The target, a DUF1801 domain-containing protein: MPEPYRAMGERLHALIMGAALALQPALWYGMPAYRKDGAVVMFFRADEYMTFGLTEKANLALEEDAPHQLRPSSWFFNTLDEATEAALEAIVRRAAS

The starting binder, an antibody Fv: VH: EVQLVQSGAEVKEPGSSVKVSCKASGGTFSRSYFSWVRQAPGQGLEWMGVILIWLGIINYAQKFQGRVTITADESTTTVYMELSSLRSDDTALYYCARMQRAGGHSPFGPVWFDPWGQGTLVTVSS VL: AIRMTQSPSSLSASVGDRVTITCRASQSVSGPLNWYQQKPGKAPKVLIYGASKLQSGVPSRFSGSGSGTDFTLTISRLQPEDFATYYCQQGMQTPYSFGGGTKVEIK

Backbone model:
């Protein structure tokens, strides 16, 4: 793993574990994954880019006034800057609630 | 090519502990997952636990929870399995195995164990 | 934990026979269902990964099929060197689990 993605993975893991204390880390399809009550709710993978994803077991709330029924469940990014980190933290807290 | 070389056979007294080492050569250690799998004489394969070196994520089989400890030393690219409070039914061949994952086509691709170490026989005297 | 039930536990067959071994999971396994061969005194060796993908160097008489909870390993023309014990294993999620094994005896 290239050094930037190793460090980003370590930070993302710490973010998830800090933001959602009930989650239990596990492996799912060879990826870091996080269980709530035995079910995998979120995961991430480092390849050419970072992938953060939610499963259907996560809290996938729609925005109250959304004109559609789509629920976002995965995000791709190349850097973990302060804004990206804050957005992911909010997603993690909601998904694990 | 990744190779896994395990420590030598051990004879142990009941109630003691054993620590088996598994040295990995080749490949990238920090991104690797290693499992420990044992096999009692004439019996099947029994998964004991896994460590993801990168994040220090460790999962144990419920049967061994509280007795097994898996650790790693990145500077020597070595994984360890320690089993405590040994009993005669812990006599087994202990394998380490590295997890493989298919390349980056899909996050949900195949995952399997390859390669395996040569095995370490642990005999617990009755 | 996902329980893997493998059958039969043993079988005898002649060289040239078609041999079929089954593995049933207690819940759906999407993708990482693997098959290993183990000969006496040797570490297990992967034959099939991802239910149906043949590992490099493994003879084409070995094949895997199935999805969901039901999986099959087939040896289309059994050879003397195929005397071994075969294990299925789910790699989808921890805790990982193996089937109980199938001992294939050549007669």
């Amino acid at each position: 793993m290239p050094e930037p993605y190793r460090a980003m993975g370590e930070r993302l893991h710490a973010l998830i574990m800090g933001a959602a204390l009930a989650l239990q880390p596990a492996l799912w399809y060879g990826m870091p994954a996080y269980r709530k009550d035995g079910a995998v709710v979120m995961f991430f993978r480092a390849d050419e880019y970072m992938t953060f994803g939610l499963t259907e077991k996560a809290n996938l709330a729609l925005e109250e006034d959304a004109p559609h029924q789509l629920r976002p469940s995965s995000w791709f990014f190349n850097t973990l800057d302060e804004a990206t980190e804050a957005a992911l933290e909010a997603i993690v807290r909601r998904a694990a609630s | 090519e990744v190779q896994l070389v395990q420590s030598g056979a051990e004879v142990k007294e009941p109630g003691s502990s054993v620590k088996v080492s598994c040295k990995a050569s080749g490949g990238t250690f920090s991104r690797s997952y290693f499992s420990w799998v044992r096999q009692a004489p004439g019996q099947g394969l029994e998964w004991m636990g896994v460590i993801l070196i990168w994040l220090g994520i460790i999962n144990y089989a419920q049967k061994f929870q509280g007795r097994v400890t898996i650790t790693a030393d990145e500077s020597t690219t070595t994984v360890y399995m320690e089993l405590s409070s040994l009993r005669s039914d812990d006599t087994a061949l202990y394998y380490c195995a590295r997890m493989q994952r298919a390349g980056g086509h899909s996050p949900f691709g195949p995952v399997w164990f390859d390669p395996w170490g040569q095995g370490t026989l642990v005999t617990v005297s009755s | 934990a996902i329980r893997m039930t493998q059958s039969p536990s043993s079988l005898s067959a002649s060289v040239g026979d078609r041999v079929t071994i089954t593995c049933r999971a207690s819940q759906s396994v999407s993708g990482p269902l693997n098959w290993y061969q183990q000969k006496p005194g040797k570490a297990p060796k992967v034959l099939i990964y991802g239910a149906s993908k043949l590992q490099s160097g493994v003879p084409s008489r070995f094949s895997g099929s199935g999805s969901g909870t039901d999986f099959t390993l087939t040896i289309s023309r059994l050879q003397p060197e195929d005397f071994a014990t075969y294990y299925c294993q789910q790699g989808m999620q921890t805790p990982y689990s193996f089937g109980g094994g199938t001992k294939v005896e050549i007669k």

The site centered on target residues Leu27, Trp28, Tyr29, Gly30 and Met31, where the two antibody chains met. Heavy-chain CDR2 reached a target helix carrying Arg6 and His13, while heavy-chain CDR3 lay beside target Arg45. Numbering here is sequential along each chain, not by an antibody scheme. All structures and outcomes were predicted by computer, and none was tested in the lab.

The first design made three swaps: heavy-chain Arg31 to Asp, heavy-chain Gly104 to Ser and light-chain Gln93 to Glu. The arginine had rested against target Met1, while the other two only grazed the surface. This variant was predicted to outperform the start and became the current lead. Heavy-chain Asp31 hydrogen-bonded to the target's Met1 backbone and took over a salt bridge to target Arg6 from heavy-chain Glu74. Light-chain Glu93 paired with target Arg35, and the new serine found no steady partner. Better charge matching may have helped, though the swaps' effects could not be separated.

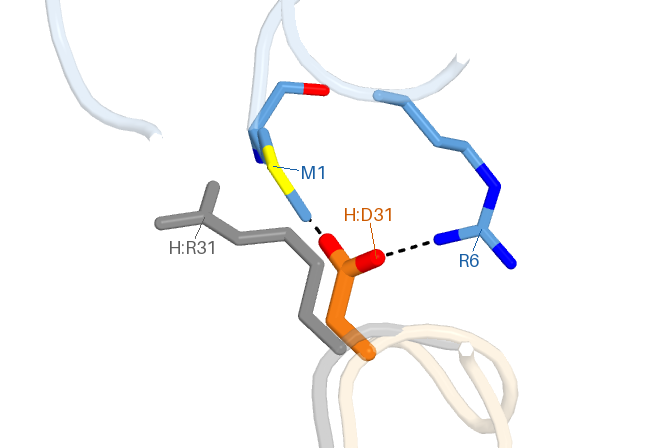
Heavy-chain Arg31 to Asp near target Met1 and Arg6, with the old side chain gray, the new one orange and target residues blue. Each close-up shows one of several predicted models, with close polar atoms joined by dashes; a bond that most other predictions lack is treated as absent in the text.

Next came heavy-chain Gly109 to His, where the glycine had just brushed target Tyr29. The prediction flagged a possible loss of affinity, and the lead stayed. Histidine made little contact itself, while heavy-chain Val111 lost its hold on target Tyr29 and light-chain Thr94 lost a hydrogen bond to target Leu27. A side chain here may have disturbed the loop's fit.

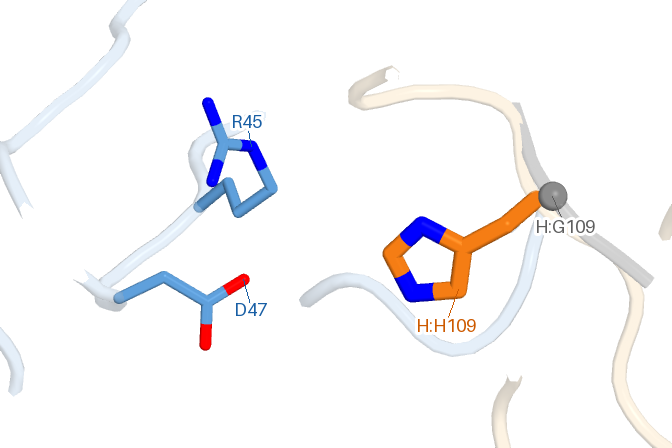
Heavy-chain Gly109 to His, with target Arg45 and Asp47.

Heavy-chain Trp54 to Thr changed a residue that lay against target Met1, Arg6, Gly9, Pro32, Phe44 and Ala46 and hydrogen-bonded to the Arg6 backbone. Following this swap, modelled binding was severely impaired, and it was dropped. Threonine touched only target Arg6, and heavy-chain Asp31 lost its salt bridge. The small side chain probably could not fill the space the indole ring had occupied.

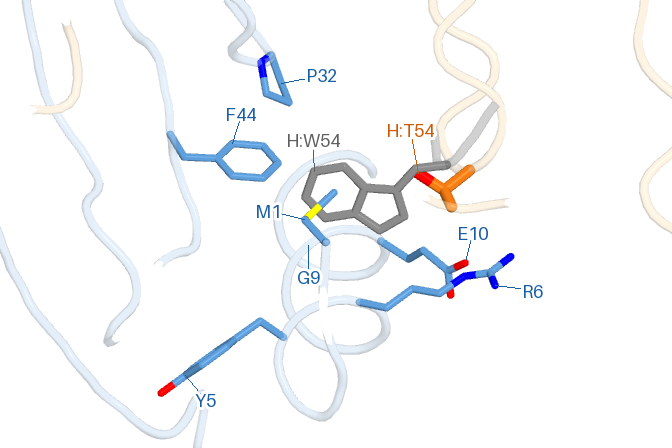
Heavy-chain Trp54 to Thr among target residues including Met1, Arg6, Gly9 and Phe44.

Heavy-chain Gly109 to Leu revisited the glycine at the edge of target Tyr29. By prediction, this was likely a poorer binder than the current lead, which stood. Leucine added no real packing, and light-chain Thr94 again loosened its grip on target Leu27. Similar setbacks from two different side chains suggested that the loop needed glycine's small size or flexibility.

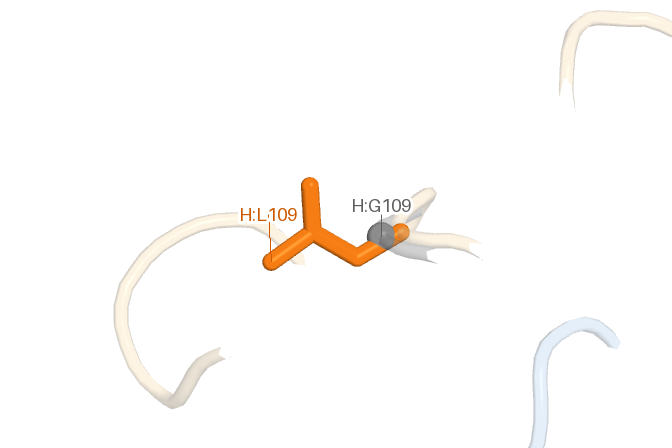
Heavy-chain Gly109 to Leu, with no target residue near enough to draw.

Another design combined heavy-chain Ser30 to Asn, light-chain Pro32 to Leu and light-chain Tyr96 to Phe. The serine's backbone had bonded to target Arg6, the proline had leaned on target Tyr29, and the tyrosine had skimmed target Leu27. The mutant was expected to bind about as well as the current lead and was not kept. Each new residue packed against the same partner, but contacts lost elsewhere, including those to target Tyr29, may have offset any benefit.

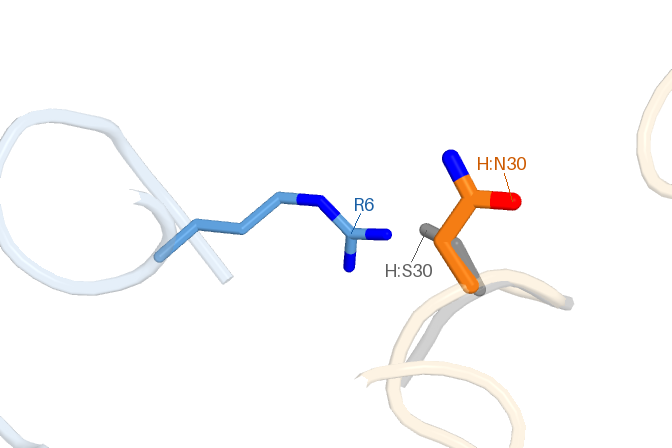
Heavy-chain Ser30 to Asn beside target Arg6.

Light-chain Glu93 to Lys reversed the charge of a residue that touched target Trp28 and formed a salt bridge with target Arg35. Against the target, the variant's computed performance matched the current lead's, so glutamate stayed. Lysine hardly engaged either partner. The bridge apparently contributed little, hinting that the first design owed more to its heavy-chain swaps.

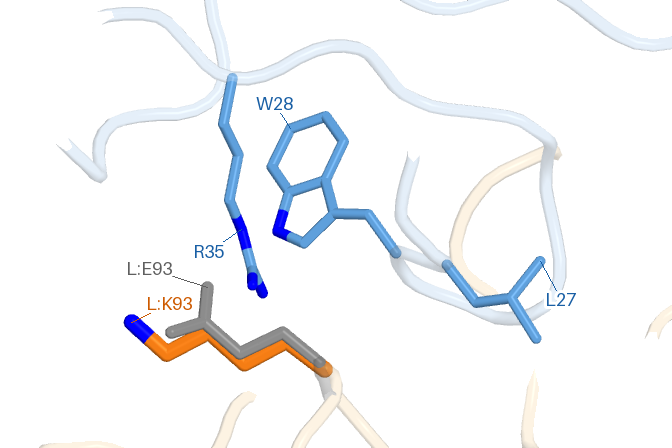
Light-chain Glu93 to Lys near target Leu27, Trp28 and Arg35.

Heavy-chain Phe108 to Ser came with light-chain Ser30 to Ile and light-chain Tyr96 to Phe. The old phenylalanine had nestled among target Trp28, Tyr29, Met31 and Phe43, while the light-chain pair had bonded to target Tyr29 and grazed target Leu27, respectively. A possible drop in affinity was predicted, and the lead held. The light-chain swaps kept or added contacts, but heavy-chain Ser108 scarcely reached the target. Emptying that hydrophobic patch was the likeliest cause, though it was not tested alone.

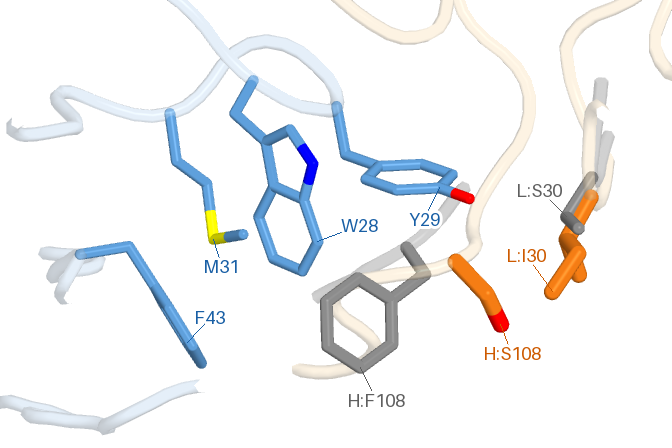
Heavy-chain Phe108 to Ser and light-chain Ser30 to Ile, with target Trp28, Tyr29, Met31 and Phe43.

Three heavy-chain swaps followed: Ser30 to Leu, Trp54 to Tyr and Asn59 to Tyr. The serine and tryptophan had hydrogen-bonded to target Arg6, and the asparagine to the target's Pro25 backbone. With these changes, the complex showed weaker predicted binding, and none was kept. The first two positions left target Arg6, while heavy-chain Tyr59 spread over target Pro25 to Leu27 and heavy-chain Ile57 lost contacts there. The CDR2 loop may have settled less snugly as a whole.

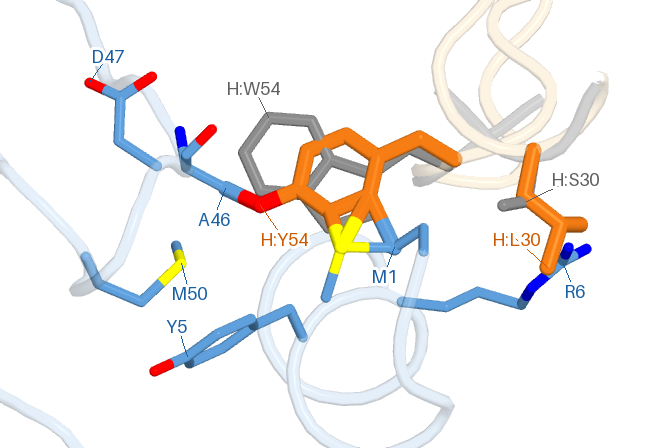
Heavy-chain Trp54 to Tyr and Ser30 to Leu near target Met1, Tyr5, Arg6 and Ala46, with the old binder laid onto the new pose.

Heavy-chain Ser106 to Leu altered a residue whose backbone hydrogen-bonded to target Arg45. The result was predicted to be roughly on par with the current lead and was set aside. Leucine kept the same bond, which probably explained the tolerance, since a backbone contact need not depend on the side chain.

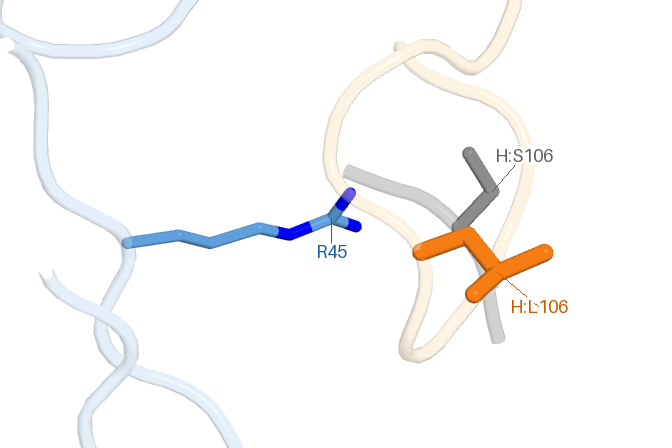
Heavy-chain Ser106 to Leu beside target Arg45.

Light-chain Met92 to Leu replaced a residue that lay against target Tyr29 and shared a backbone hydrogen bond with it. This mutant was expected to bind more tightly and became the current lead. Leucine preserved both interactions and also reached target Trp28. Its branched, less flexible side chain may have fitted the two aromatic rings better.

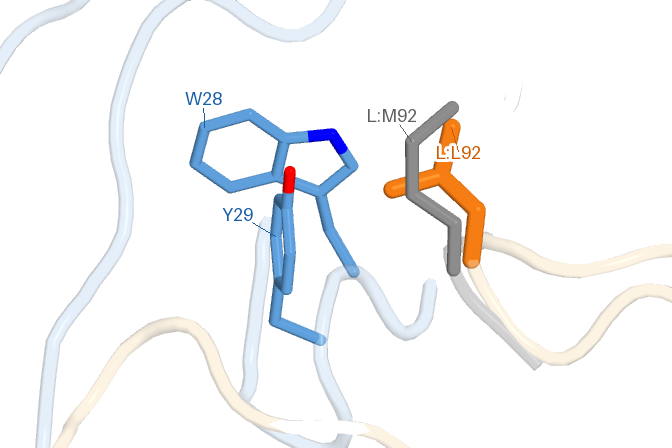
Light-chain Met92 to Leu with target Trp28 and Tyr29.

The next design joined heavy-chain Ile57 to Tyr and Ser106 to Trp with light-chain Leu92 to Met. The isoleucine had sat among target His13, Pro25, Ala26 and Pro32, the serine by target Arg45, and the leucine on target Trp28 and Tyr29. The variant was predicted to perform far worse than the current lead and was discarded. Tyrosine gained hydrogen bonds to the target backbone, but position 106 lost its bond to target Arg45, and heavy-chain Asp31 and Trp54 lost polar links to target Arg6. Giving up the leucine probably hurt, and the added bulk may have shifted the heavy chain.

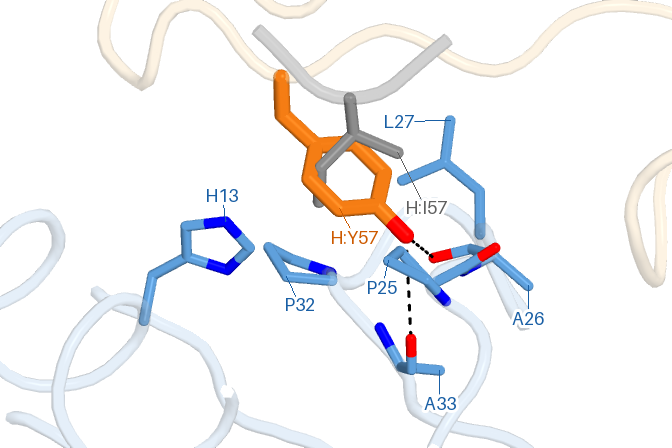
Heavy-chain Ile57 to Tyr among target His13, Pro25, Ala26, Leu27, Pro32 and Ala33.

Heavy-chain Ser30 to Glu, heavy-chain Phe108 to His and light-chain Glu93 to Asp changed residues facing the target's Arg6, hydrophobic patch and Arg35, respectively. The prediction flagged a possible large loss of affinity, leaving the lead in place. Both acids formed salt bridges, but histidine held only target Tyr29, and light-chain Thr94 came away from target Leu27. The charge pairs seemingly could not make up for the lost packing and backbone bonds.

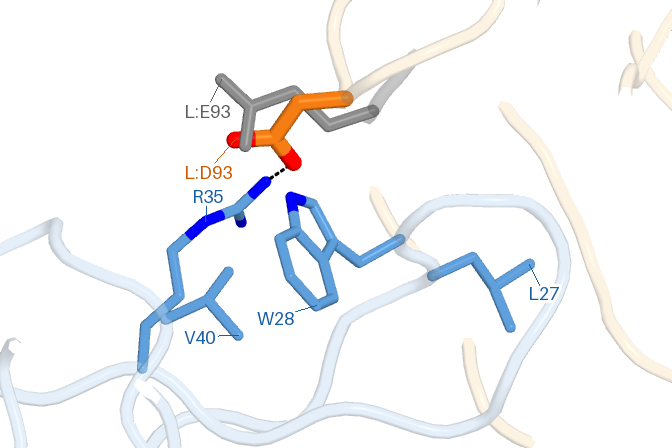
Light-chain Glu93 to Asp near target Leu27, Trp28, Arg35 and Val40.

Heavy-chain Pro107 to Ile arrived with light-chain Ser30 to Asp and Pro32 to Gln. The heavy-chain proline had touched target Arg45, and both light-chain residues had bordered target Tyr29, the serine only loosely. Following these swaps, modelled binding improved, and all three entered the current lead. Isoleucine added packing against target Met31 and a backbone bond to target Arg45. Aspartate hydrogen-bonded to target Tyr29, and glutamine stayed against that ring. The gain could have come from either chain or both.

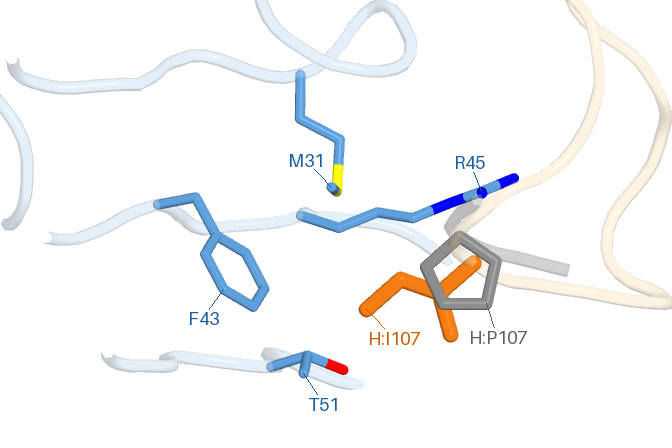
Heavy-chain Pro107 to Ile with target Met31, Phe43, Arg45 and Thr51.

Heavy-chain Asn59 to Arg lengthened a residue that bonded to the target's Pro25 backbone and touched target Ala26. This was computed to be a likely weaker binder than the current lead, so asparagine remained. Arginine kept both contacts but brought positive charge near target Arg35, which may have repelled it. Crowding was also plausible: as in the design with tyrosine here, heavy-chain Ile57 lost touch with target Ala26.

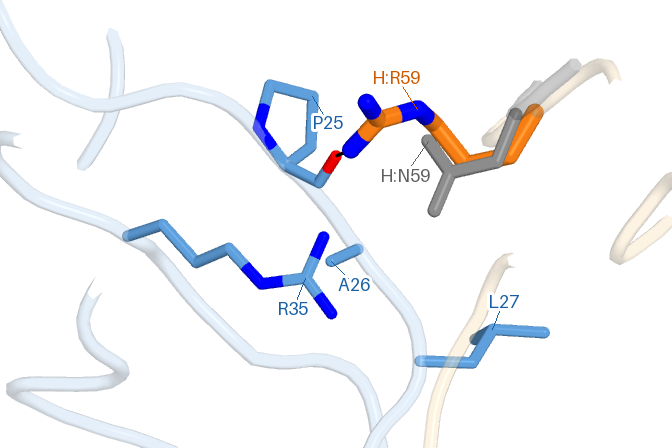
Heavy-chain Asn59 to Arg near target Pro25, Ala26, Leu27 and Arg35.

Heavy-chain Ser104 to Arg changed a residue with only glancing contacts to target Arg45, Asp47 and Glu48. The mutant was expected to bind much as the current lead did and was not adopted. Arginine formed a salt bridge with target Asp47 and hydrogen bonds to target Tyr49 and Thr51. Repulsion from target Arg45, or the cost of pinning down a long side chain, may have cancelled those gains.

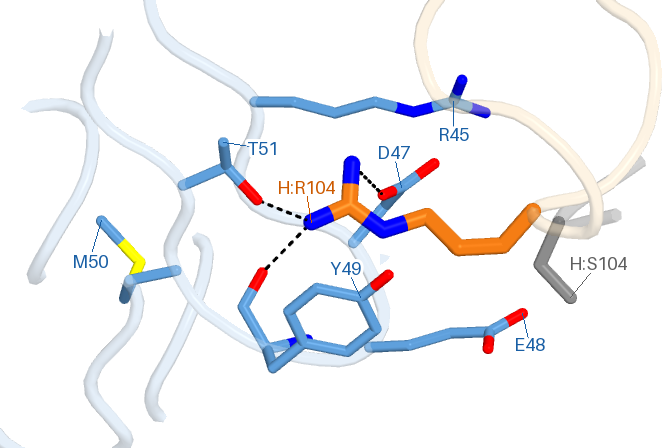
Heavy-chain Ser104 to Arg with target residues including Arg45, Asp47, Tyr49 and Thr51.

Heavy-chain Trp54 to Tyr was then tried alone, replacing the ring that spanned target Met1, Arg6, Gly9, Glu10, Phe44 and Ala46. Against the target, its predicted performance was level with the current lead's, and tryptophan stayed. Tyrosine lost the hydrogen bond and the contacts with target Phe44 and Ala46 but covered the rest. Unlike threonine, an aromatic ring apparently sufficed, so the earlier triple containing this swap probably suffered from its companions or their combination.

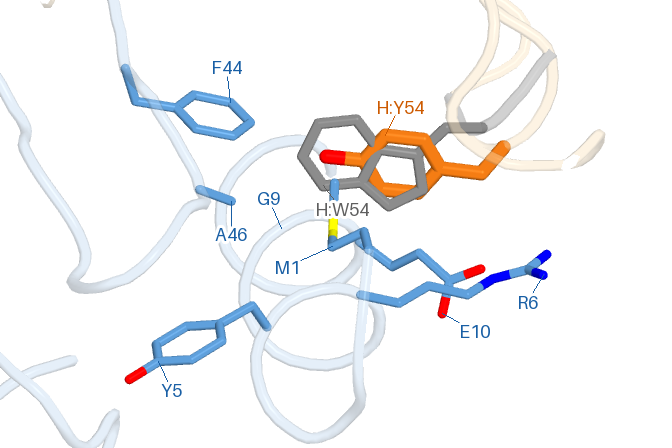
Heavy-chain Trp54 to Tyr among target residues including Met1, Arg6, Glu10 and Phe44.

The best design overall, predicted to bind far better than the start, carried heavy-chain Asp31, Ser104 and Ile107 with light-chain Asp30, Gln32, Leu92 and Glu93.

Its sequence: VH: EVQLVQSGAEVKEPGSSVKVSCKASGGTFSDSYFSWVRQAPGQGLEWMGVILIWLGIINYAQKFQGRVTITADESTTTVYMELSSLRSDDTALYYCARMQRAGSHSIFGPVWFDPWGQGTLVTVSS VL: AIRMTQSPSSLSASVGDRVTITCRASQSVDGQLNWYQQKPGKAPKVLIYGASKLQSGVPSRFSGSGSGTDFTLTISRLQPEDFATYYCQQGLETPYSFGGGTKVEIK

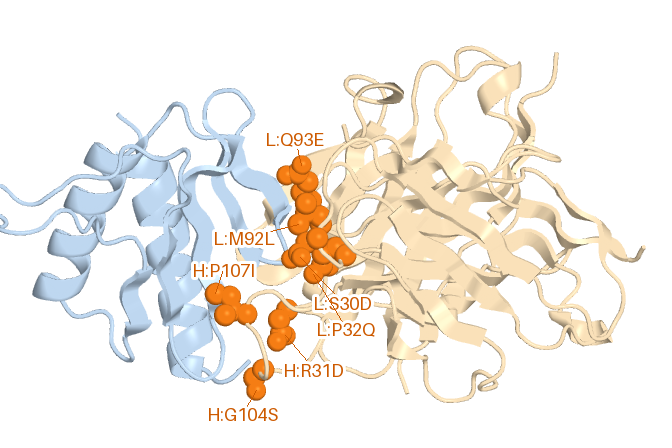
The whole final complex, with the target pale blue, the binder pale orange and side chains that differ from the start as orange spheres.

For this target, the predictions favored an aromatic ring at heavy-chain 54, Trp or Tyr, against the target's Arg6 helix, and leucine at light-chain 92 on target Trp28 and Tyr29. Designs with several swaps also supported heavy-chain Phe108 in the hydrophobic patch, heavy-chain Ile107 beside target Met31, an acid at heavy-chain 31 facing target Arg6, and a hydrogen-bonding partner for target Tyr29 at light-chain 30. Light-chain Thr94's bonds to target Leu27 seemed worth preserving, while heavy-chain 104 and 106 and light-chain 93 tolerated very different side chains.

The predictions disfavored small or polar replacements for the two heavy-chain aromatics, bulk in place of heavy-chain Gly109, and arginine at heavy-chain 59. Tyrosine at heavy-chain 57 or 59 appeared only in poorer combinations. Extra salt bridges and hydrogen bonds did not reliably improve predicted binding, so keeping the packing intact came first.